# Fitting an antibody to a ferritin-like domain

A leucine on a target helix sits at the centre of this site, touched by all three heavy-chain binding loops of an antibody Fv. The target is a ferritin-like domain-containing protein from Planctomycetota.

Target: MSRLTTQNIVMELNRAFAEEVEAATRYLHLANAVRGLDRLLVEPVLKEAFTETIQHAEVLAQKIRALGAVPKLEISVQCPAEPLSGREALRQALTFEEAALECYQDILRRVEGDVPLEEFIRSQIAVESEHVAQLKELLDE

Starting antibody: VH: QVQLVQSGAEVKKPGASVKVSCKAFGYTKSLYILHWVRQAPGQGLEWVGWILSHFDVTKYAQKFQGRVTMTRDTSISTAYMELSRLRSDDTAVYYCARYELGVSDTVVEVWGQGTMVTVSS VL: DIQMTQSPSSVSASVGDRVTIACRASQDILNDLNWYQQRPGKAPQLLIYAGTINVSGVPSRFSGSGSGTDFTLTINSLQPEDFATYYCQQVNPVPMTFGGGTKLEIK

This is the structural model for those sequences.
Amino acid sequence: MSRLTTQNIVMELNRAFAEEVEAATRYLHLANAVRGLDRLLVEPVLKEAFTETIQHAEVLAQKIRALGAVPKLEISVQCPAEPLSGREALRQALTFEEAALECYQDILRRVEGDVPLEEFIRSQIAVESEHVAQLKELLDE
Amino acid sequence: QVQLVQSGAEVKKPGASVKVSCKAFGYTKSLYILHWVRQAPGQGLEWVGWILSHFDVTKYAQKFQGRVTMTRDTSISTAYMELSRLRSDDTAVYYCARYELGVSDTVVEVWGQGTMVTVSS
Amino acid sequence: DIQMTQSPSSVSASVGDRVTIACRASQDILNDLNWYQQRPGKAPQLLIYAGTINVSGVPSRFSGSGSGTDFTLTINSLQPEDFATYYCQQVNPVPMTFGGGTKLEIK
């Protein structure tokens, strides 16, 4: 087990930060890729996800700054300019939330021994788990 | 597979209110639009408004703003449209219609049987 | 509000005929247009959404075309069950609005 360092913690938080910003960018695209009645149905869900994801990114950035670092943003996003059904848009959103949940679960394992940080990461896992459950319910899975 | 059953016909005087119910039977989805459309005798279709299942967001056509309220009670799978300060030109059949995400690319939209509301002196 | 102008208001045709119904929006609505069929005494039923896509189970003799402001419903080889009133509806944005309807009558 490698020892916990501020530099290692910042690296893990930067990974979560990039994941959240990438997800937010994809939510913005999804909200504008659905047409017709499907759009009216899923657009509110996708816009709320965008807003909340940006708030998560801001909290992560604040944590990184509190550790004496500047948040590092390395993302690559390519979104096809193709229409999506409302169901497909929600399924892609679920994929992004599952990726975020997995990212936080990995971070929790790596920050073992730092109780305040573990508490923060657990709170994020709880939030992301709830988002996954909500999207699955909307998809009736 | 979803069926919508509306409450029975109503006769009202001008100035009164009416509350029409729309109950869903069968398998229901958690994400749907429920909209209300009316049709005066011998006339075309007119959109009244809608309620989204997500956060119960409502929107109403401008001519009904301030007179219509759309609600739902999820415990009994029932939606309501209440129209107040009734006028004779509110005489119409009022339909509820439910739009849900389908399986794959299948669009699912189901209509109730309609509720006749008659407003007369 | 977006105005939807439907033409003709009625049309007489025989079984086997081809009929075309037009719908014009007062502003660009992209492809956010529905077509409904309403038989006498019945609730409307969705036929076509997104301007061109048939609802599952709707016969291929029904087709939608157009985008932007000009839309067309075409019925090839009319059947007895096709005599009804047809409505277009825009769904982008609220309030949603219907066209005035086209009554398709047997000649």
């Amino acid at each position: 087990m490698s020892r916990l360092t501020t530099q290692n913690i910042v690296m893990e938080l930067n990974r979560a930060f990039a994941e959240e910003v990438e997800a937010a960018t994809r939510y913005l695209h999804l909200a504008n890729a659905v047409r017709g009645l499907d759009r009216l149905l899923v657009e509110p869900v996708l816009k709320e996800a965008f807003t909340e994801t940006i708030q998560h990114a801001e909290v992560l950035a604040q944590k990184i700054r509190a550790l004496g670092a500047v948040p590092k943003l390395e993302i690559s996003v390519q979104c096809p300019a193709e229409p999506l059904s409302g169901r497909e848009a929600l399924r892609q959103a679920l994929t992004f939330e599952e990726a975020a949940l997995e990212c936080y679960q990995d971070i929790l394992r790596r920050v073992e021994g730092d109780v305040p940080l573990e508490e923060f990461i657990r709170s994020q896992i709880a939030v992301e788990s709830e988002h996954v459950a909500q999207l699955k319910e909307l998809l009736d899975e | 597979q979803v069926q919508l059953v509306q409450s029975g016909a109503e006769v009202k005087k001008p100035g009164a209110s009416v509350k029409v119910s729309c109950k869903a039977f069968g398998y229901t989805k958690s994400l749907y639009i429920l909209h209300w459309v009316r049709q005066a005798p011998g006339q075309g279709l007119e959109w009244v408004g809608w309620i989204l299942s997500h956060f119960d967001v409502t929107k109403y056509a401008q001519k009904f703003q301030g007179r219509v309220t759309m609600t739902r009670d999820t415990s009994i799978s029932t939606a309501y449209m209440e129209l107040s300060r009734l006028r004779s030109d509110d005489t119409a059949v009022y339909y509820c219609a439910r739009y849900e995400l389908g399986v794959s690319d299948t669009v699912v939209e189901v209509w109730g049987q309609g509720t006749m509301v008659t407003v007369s002196s | 509000d977006i105005q939807m102008t439907q033409s003709p208001s009625s049309v007489s045709a025989s079984v086997g005929d081809r009929v075309t119904i037009a719908c014009r929006a007062s502003q660009d609505i992209l492809n956010d247009l529905n077509w409904y069929q309403q038989r006498p005494g019945k609730a409307p039923q969705l036929l076509i959404y997104a301007g061109t896509i048939n609802v599952s189970g709707v016969p291929s003799r029904f087709s939608g075309s157009g985008s932007g402001t000009d839309f067309t419903l075409t019925i090839n080889s009319l059947q007895p069950e096709d005599f009804a009133t047809y409505y277009c509806q825009q769904v982008n944005p609220v309030p949603m609005t219907f066209g005035g309807g086209t009554k398709l009558e047997i000649k």

That leucine is Leu41. Target residues carry no prefix, while H: and L: mark the antibody's heavy and light chains, each numbered sequentially. All structures and outcomes here come from computation, not experiment.

## H:Tyrosine 32 to isoleucine, H:tryptophan 50 to tyrosine

Do these mutations make the antibody a weaker binder? Yes, it is predicted to be weaker. H:Tyr32 in CDR-H1 only grazes Leu41, as H:Trp50 in CDR-H2 does Leu40, yet the variant cannot be placed reliably. One or both rings may support the loops' shape. The starting antibody remains our working design.

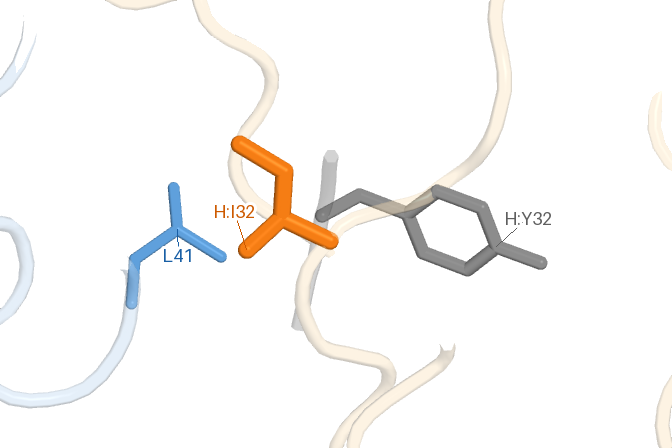
H:Tyrosine 32 (gray) to isoleucine (orange), overlaid on the earlier pose, beside target Leu41 (blue). Here and below, any dashes link polar atoms that lie close in one sampled model; a bond that most other predictions lack is treated as absent in the text.

## H:Tyrosine 27 to arginine, H:valine 103 to isoleucine

Would dropping this pair mean missing a better binder? No, predicted binding is about the same, and neither is kept. Tyrosine and arginine alike only brush Asp140 from CDR-H1. In CDR-H3, H:Val103 skims Arg87, while isoleucine finds no lasting contact. Both positions look peripheral.

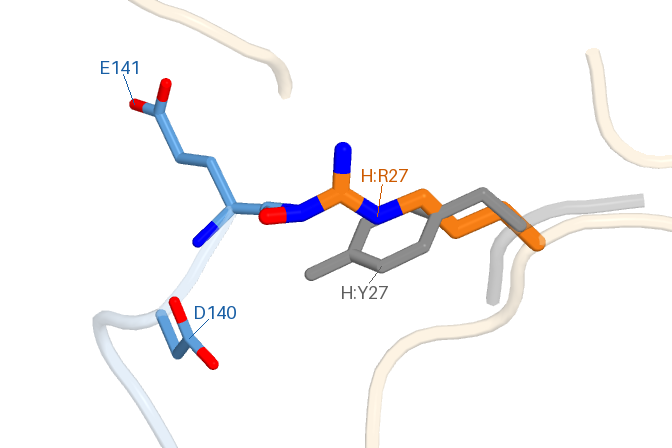
H:Tyrosine 27 to arginine, with target Asp140 and Glu141.

## H:Isoleucine 33 to tyrosine

Will tyrosine here let the antibody engage more strongly? No, far less strongly in the prediction, so isoleucine stays. H:Ile33 in CDR-H1 rests against Leu40 and Leu41, whereas the variant has no dependable pose. A long, rigid ring with a polar tip probably fits poorly against those leucines.

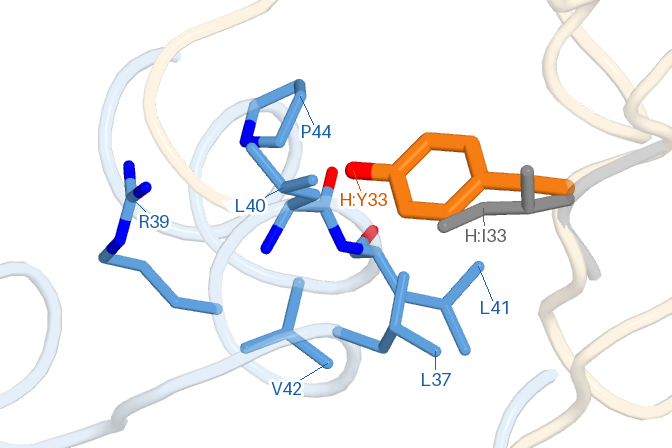
H:Isoleucine 33 to tyrosine, overlaid on the earlier pose, near target Leu37, Leu40 and Leu41.

## L:Aspartate 32 to threonine, L:valine 91 to leucine

What is this pair's impact on binding strength? Predicted strength decreases, and we keep neither. L:Asp32 in CDR-L1 hydrogen-bonds to the Gly36 backbone, and L:Val91 in CDR-L3 lies against Leu37. The variant's placement is too uncertain to show whether a lost bond or a crowded leucine is responsible.

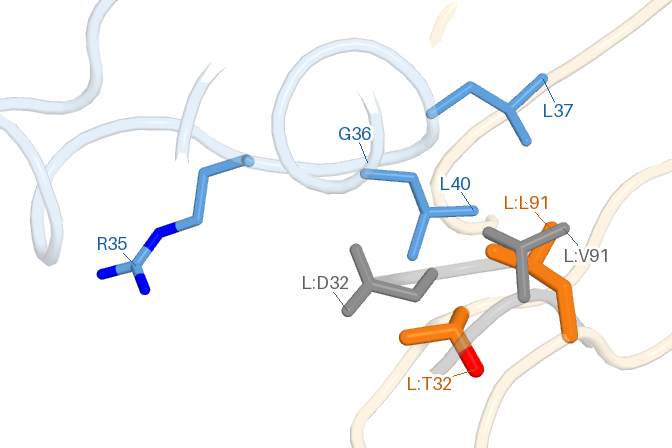
L:Valine 91 to leucine and L:aspartate 32 to threonine, with target Arg35, Gly36, Leu37 and Leu40.

## H:Leucine 52 to asparagine

A quick check on asparagine here: gain, loss or wash? A predicted gain, and this becomes the working design. H:Leu52 in CDR-H2 leans on Leu41 and Pro44. Asparagine instead hydrogen-bonds to the backbone of Leu40 and Leu41. Even a greasy stretch has polar backbone groups, and satisfying them plausibly explains the gain. Elsewhere, H:Lys29 loses its salt bridge to Asp140 and meets Glu141, to which H:Ser30 now hydrogen-bonds.

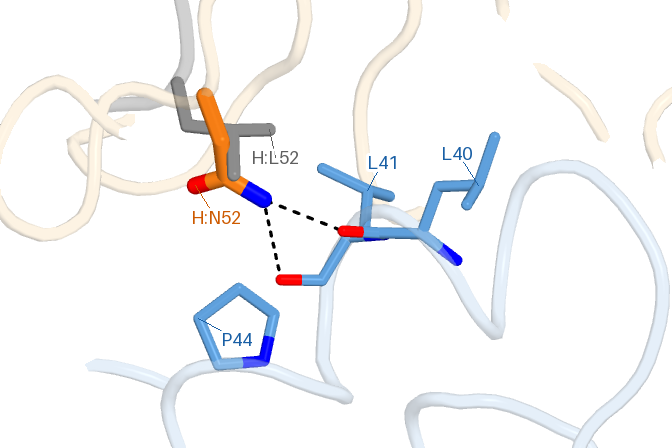
H:Leucine 52 to asparagine, with target Leu40, Leu41 and Pro44.

## H:Histidine 54 to tyrosine, H:tyrosine 99 to histidine

Where does this pair belong: stronger, weaker or no change? Essentially no change is predicted, so the working design stands. Either ring at H:54 in CDR-H2 covers Pro44 and Val45 and hydrogen-bonds to Glu48. Either ring at H:99 in CDR-H3 touches Leu37 and Leu41 and hydrogen-bonds to Asp38. These polar aromatics seem to do similar jobs.

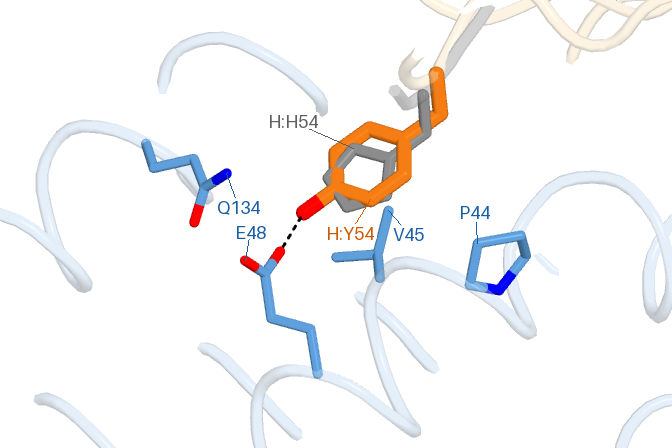
H:Histidine 54 to tyrosine, with target Pro44, Val45 and Glu48.

## H:Isoleucine 33 to threonine, L:aspartate 32 to asparagine

Do these mutations weaken the binder? No, modelled binding is about unchanged, and neither carries forward. The smaller threonine keeps Leu41 but lets go of Leu40. Asparagine preserves the bond to the Gly36 backbone, though with less packing, suggesting that this bond needs no negative charge.

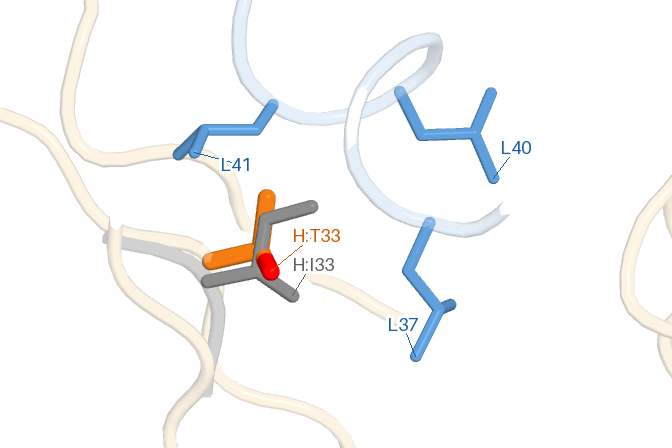
H:Isoleucine 33 to threonine, with target Leu37, Leu40 and Leu41.

## H:Histidine 54 to tyrosine

Would we miss a better binder by skipping this mutation on its own? No, it is expected to bind about the same, so histidine stays. Tyrosine retains histidine's contacts and adds packing against Glu48, but neighbouring H:Phe55 loses its own contact there. The two changes may cancel.

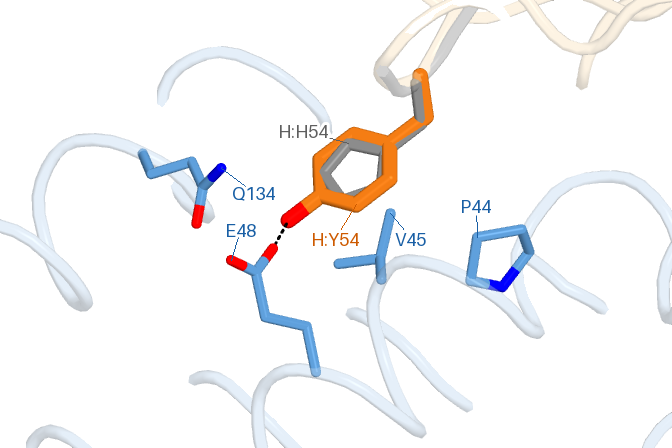
H:Histidine 54 to tyrosine, near target Pro44, Val45, Glu48 and Gln134.

## H:Isoleucine 33 to leucine, L:valine 94 to serine

Will this pair help the antibody engage more strongly? Yes, by prediction, and both join the working design. Leucine touches Leu40, where isoleucine also reaches Leu41. In CDR-L3, serine just brushes Leu40, where valine has no steady partner, and L:Met96 loses its Leu40 contact. These contacts do not explain the gain, and neither mutation can claim it alone.

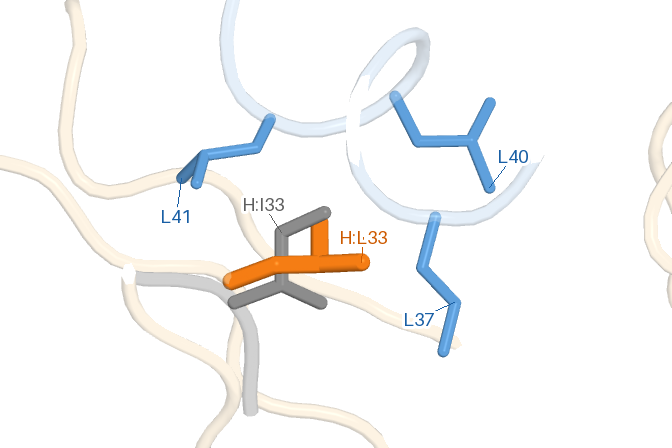
H:Isoleucine 33 to leucine, with target Leu37, Leu40 and Leu41.

## L:Valine 91 to tyrosine, L:serine 94 to valine

How do these mutations affect binding strength? Computed strength decreases, so both are set aside. Both new side chains press on Leu40, but position L:91 loses its backbone hydrogen bond to Arg39. Despite some added contacts elsewhere, H:Leu31 leaves Val45 and Leu138, and H:Leu101 leaves Arg87. Extra light-chain bulk may shift the heavy chain's seating.

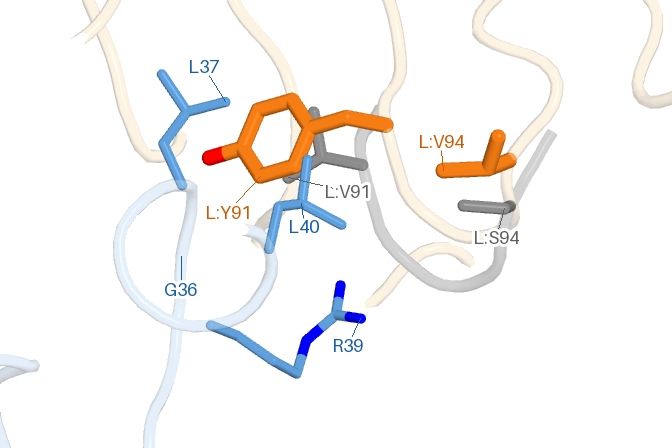
L:Valine 91 to tyrosine and L:serine 94 to valine, with target Gly36, Leu37, Arg39 and Leu40.

## H:Leucine 31 to lysine, H:valine 107 to arginine

Is this pair a gain, a loss or a wash? A large predicted loss, and neither is kept. H:Leu31 in CDR-H1 nestles among Leu41, Val45 and Leu138, while H:Val107 in CDR-H3 has no stable target contact. No trustworthy pose emerges for the variant. Burying lysine's charge in a nonpolar patch is a likely cost, though arginine may contribute.

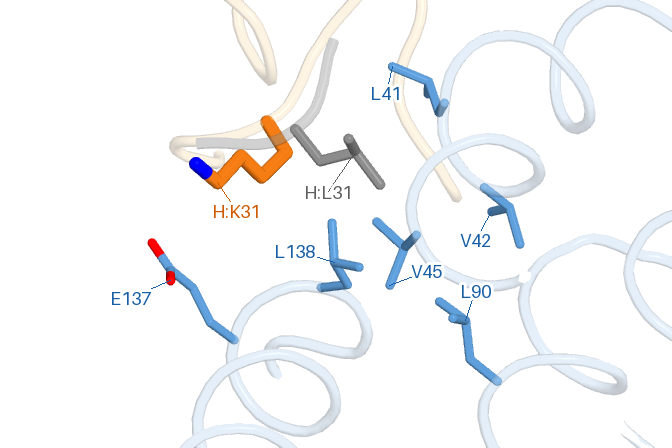
H:Leucine 31 to lysine, with target Leu41, Val45 and Leu138.

## H:Lysine 29 to phenylalanine, L:aspartate 32 to glutamate

Which bin takes this variant: stronger, weaker or no change? Far weaker, as modelled, so the working design stands. Phenylalanine removes a positive charge near Arg87 and touches Asp140 instead of Glu141, while its CDR-H1 neighbour H:Ser30 loses its hydrogen bonds to Glu141. L:Glu32 keeps the Gly36 bond and adds a salt bridge to Arg39. The lost bonds may outweigh the apparent benefits, but we cannot separate the mutations.

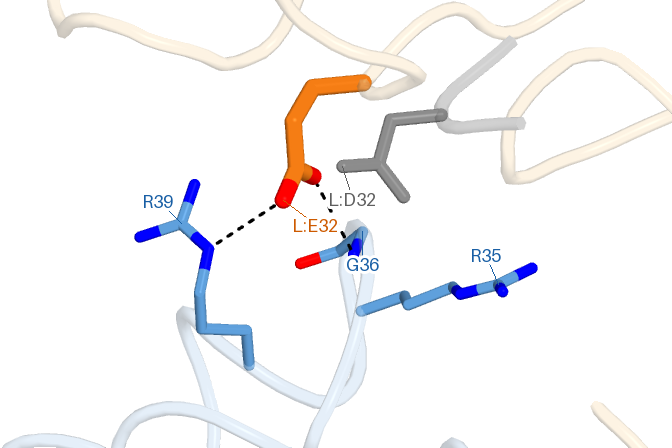
L:Aspartate 32 to glutamate, with target Arg35, Gly36 and Arg39.

## H:Leucine 31 to valine, H:tyrosine 99 to threonine

Does this pair make a weaker binder? Yes, much weaker by prediction, and both are discarded. Valine holds Leu138 but misses Leu41 and Val45. Threonine holds Leu37 but gives up Leu41 and the hydrogen bond to Asp38. H:Asn52 also loses its bond to Leu41. The shorter side chains probably leave the centre underfilled.

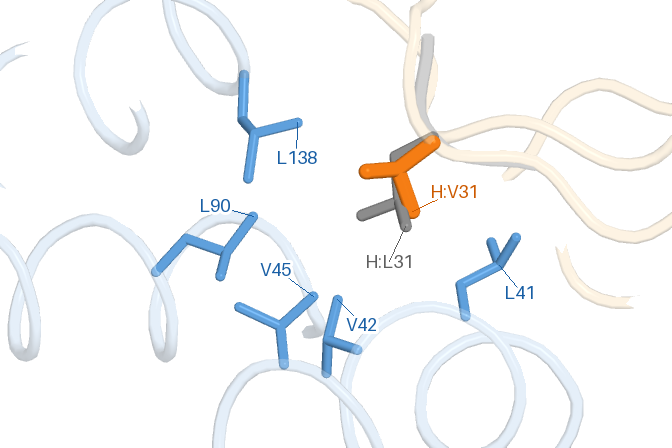
H:Leucine 31 to valine, with target Leu41, Val45 and Leu138.

## H:Leucine 31 to phenylalanine, H:tyrosine 99 to histidine

Would leaving out this pair cost us a better binder? Yes, it is predicted to bind better, so both are kept. Phenylalanine retains Leu41, Val45 and Leu138 and adds Val42. Histidine keeps Leu37, releases Leu41, and hydrogen-bonds to the backbone of Asp38 as well as its side chain. L:Asp32 gains a salt bridge to Arg39. Since H:His99 looked neutral earlier, fuller packing by phenylalanine is a plausible cause, though no variant tests it alone.

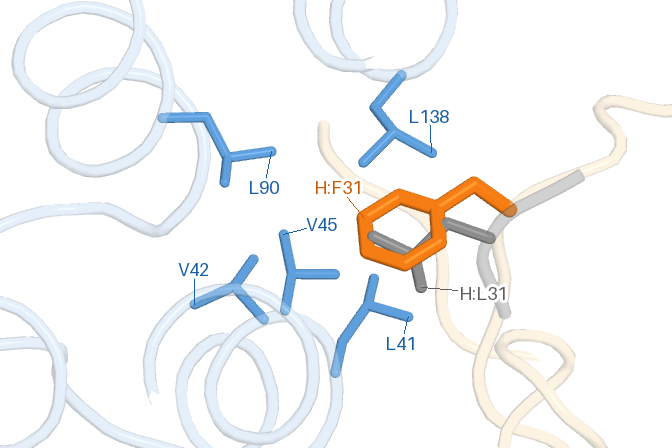
H:Leucine 31 to phenylalanine, with target Leu41, Val42, Val45 and Leu138.

## What the target wants

This variant is the best overall, with far better predicted binding than the start. It carries H:Phe31, H:Leu33, H:Asn52, H:His99 and L:Ser94.

Final antibody: VH: QVQLVQSGAEVKKPGASVKVSCKAFGYTKSFYLLHWVRQAPGQGLEWVGWINSHFDVTKYAQKFQGRVTMTRDTSISTAYMELSRLRSDDTAVYYCARHELGVSDTVVEVWGQGTMVTVSS VL: DIQMTQSPSSVSASVGDRVTIACRASQDILNDLNWYQQRPGKAPQLLIYAGTINVSGVPSRFSGSGSGTDFTLTINSLQPEDFATYYCQQVNPSPMTFGGGTKLEIK

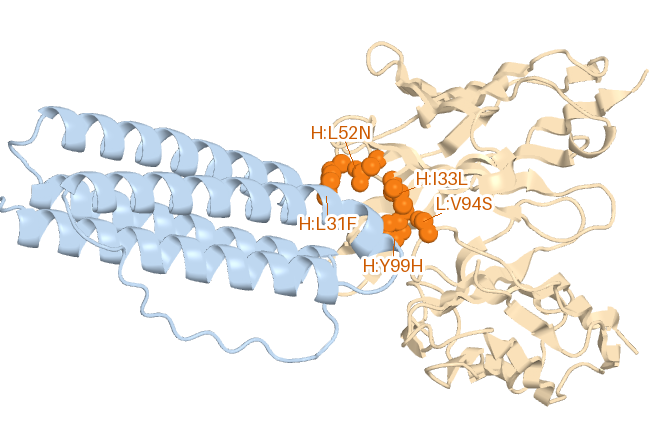
The final complex, with the target pale blue, the antibody pale orange and the mutated side chains as orange spheres.

The predictions favor a large nonpolar side chain at H:31, covering Leu41, Val42, Val45 and Leu138, and a medium-sized one at H:33, against Leu40 and Leu41. Around that core they favor hydrogen bonding: a small amide at H:52 for the helix backbone, and polar rings at H:54 and H:99 for Glu48 and Asp38. On the light chain, they favor a partner for the Gly36 backbone at L:32, compact valine at L:91 and possibly serine at L:94.

They argue most directly against tyrosine at H:33. From paired mutations, and so less certainly, they also discourage charge at H:31, short side chains at H:31 and H:99, bulk at L:91, replacing H:Tyr32 and H:Trp50 together, and combining H:Phe29 with L:Glu32.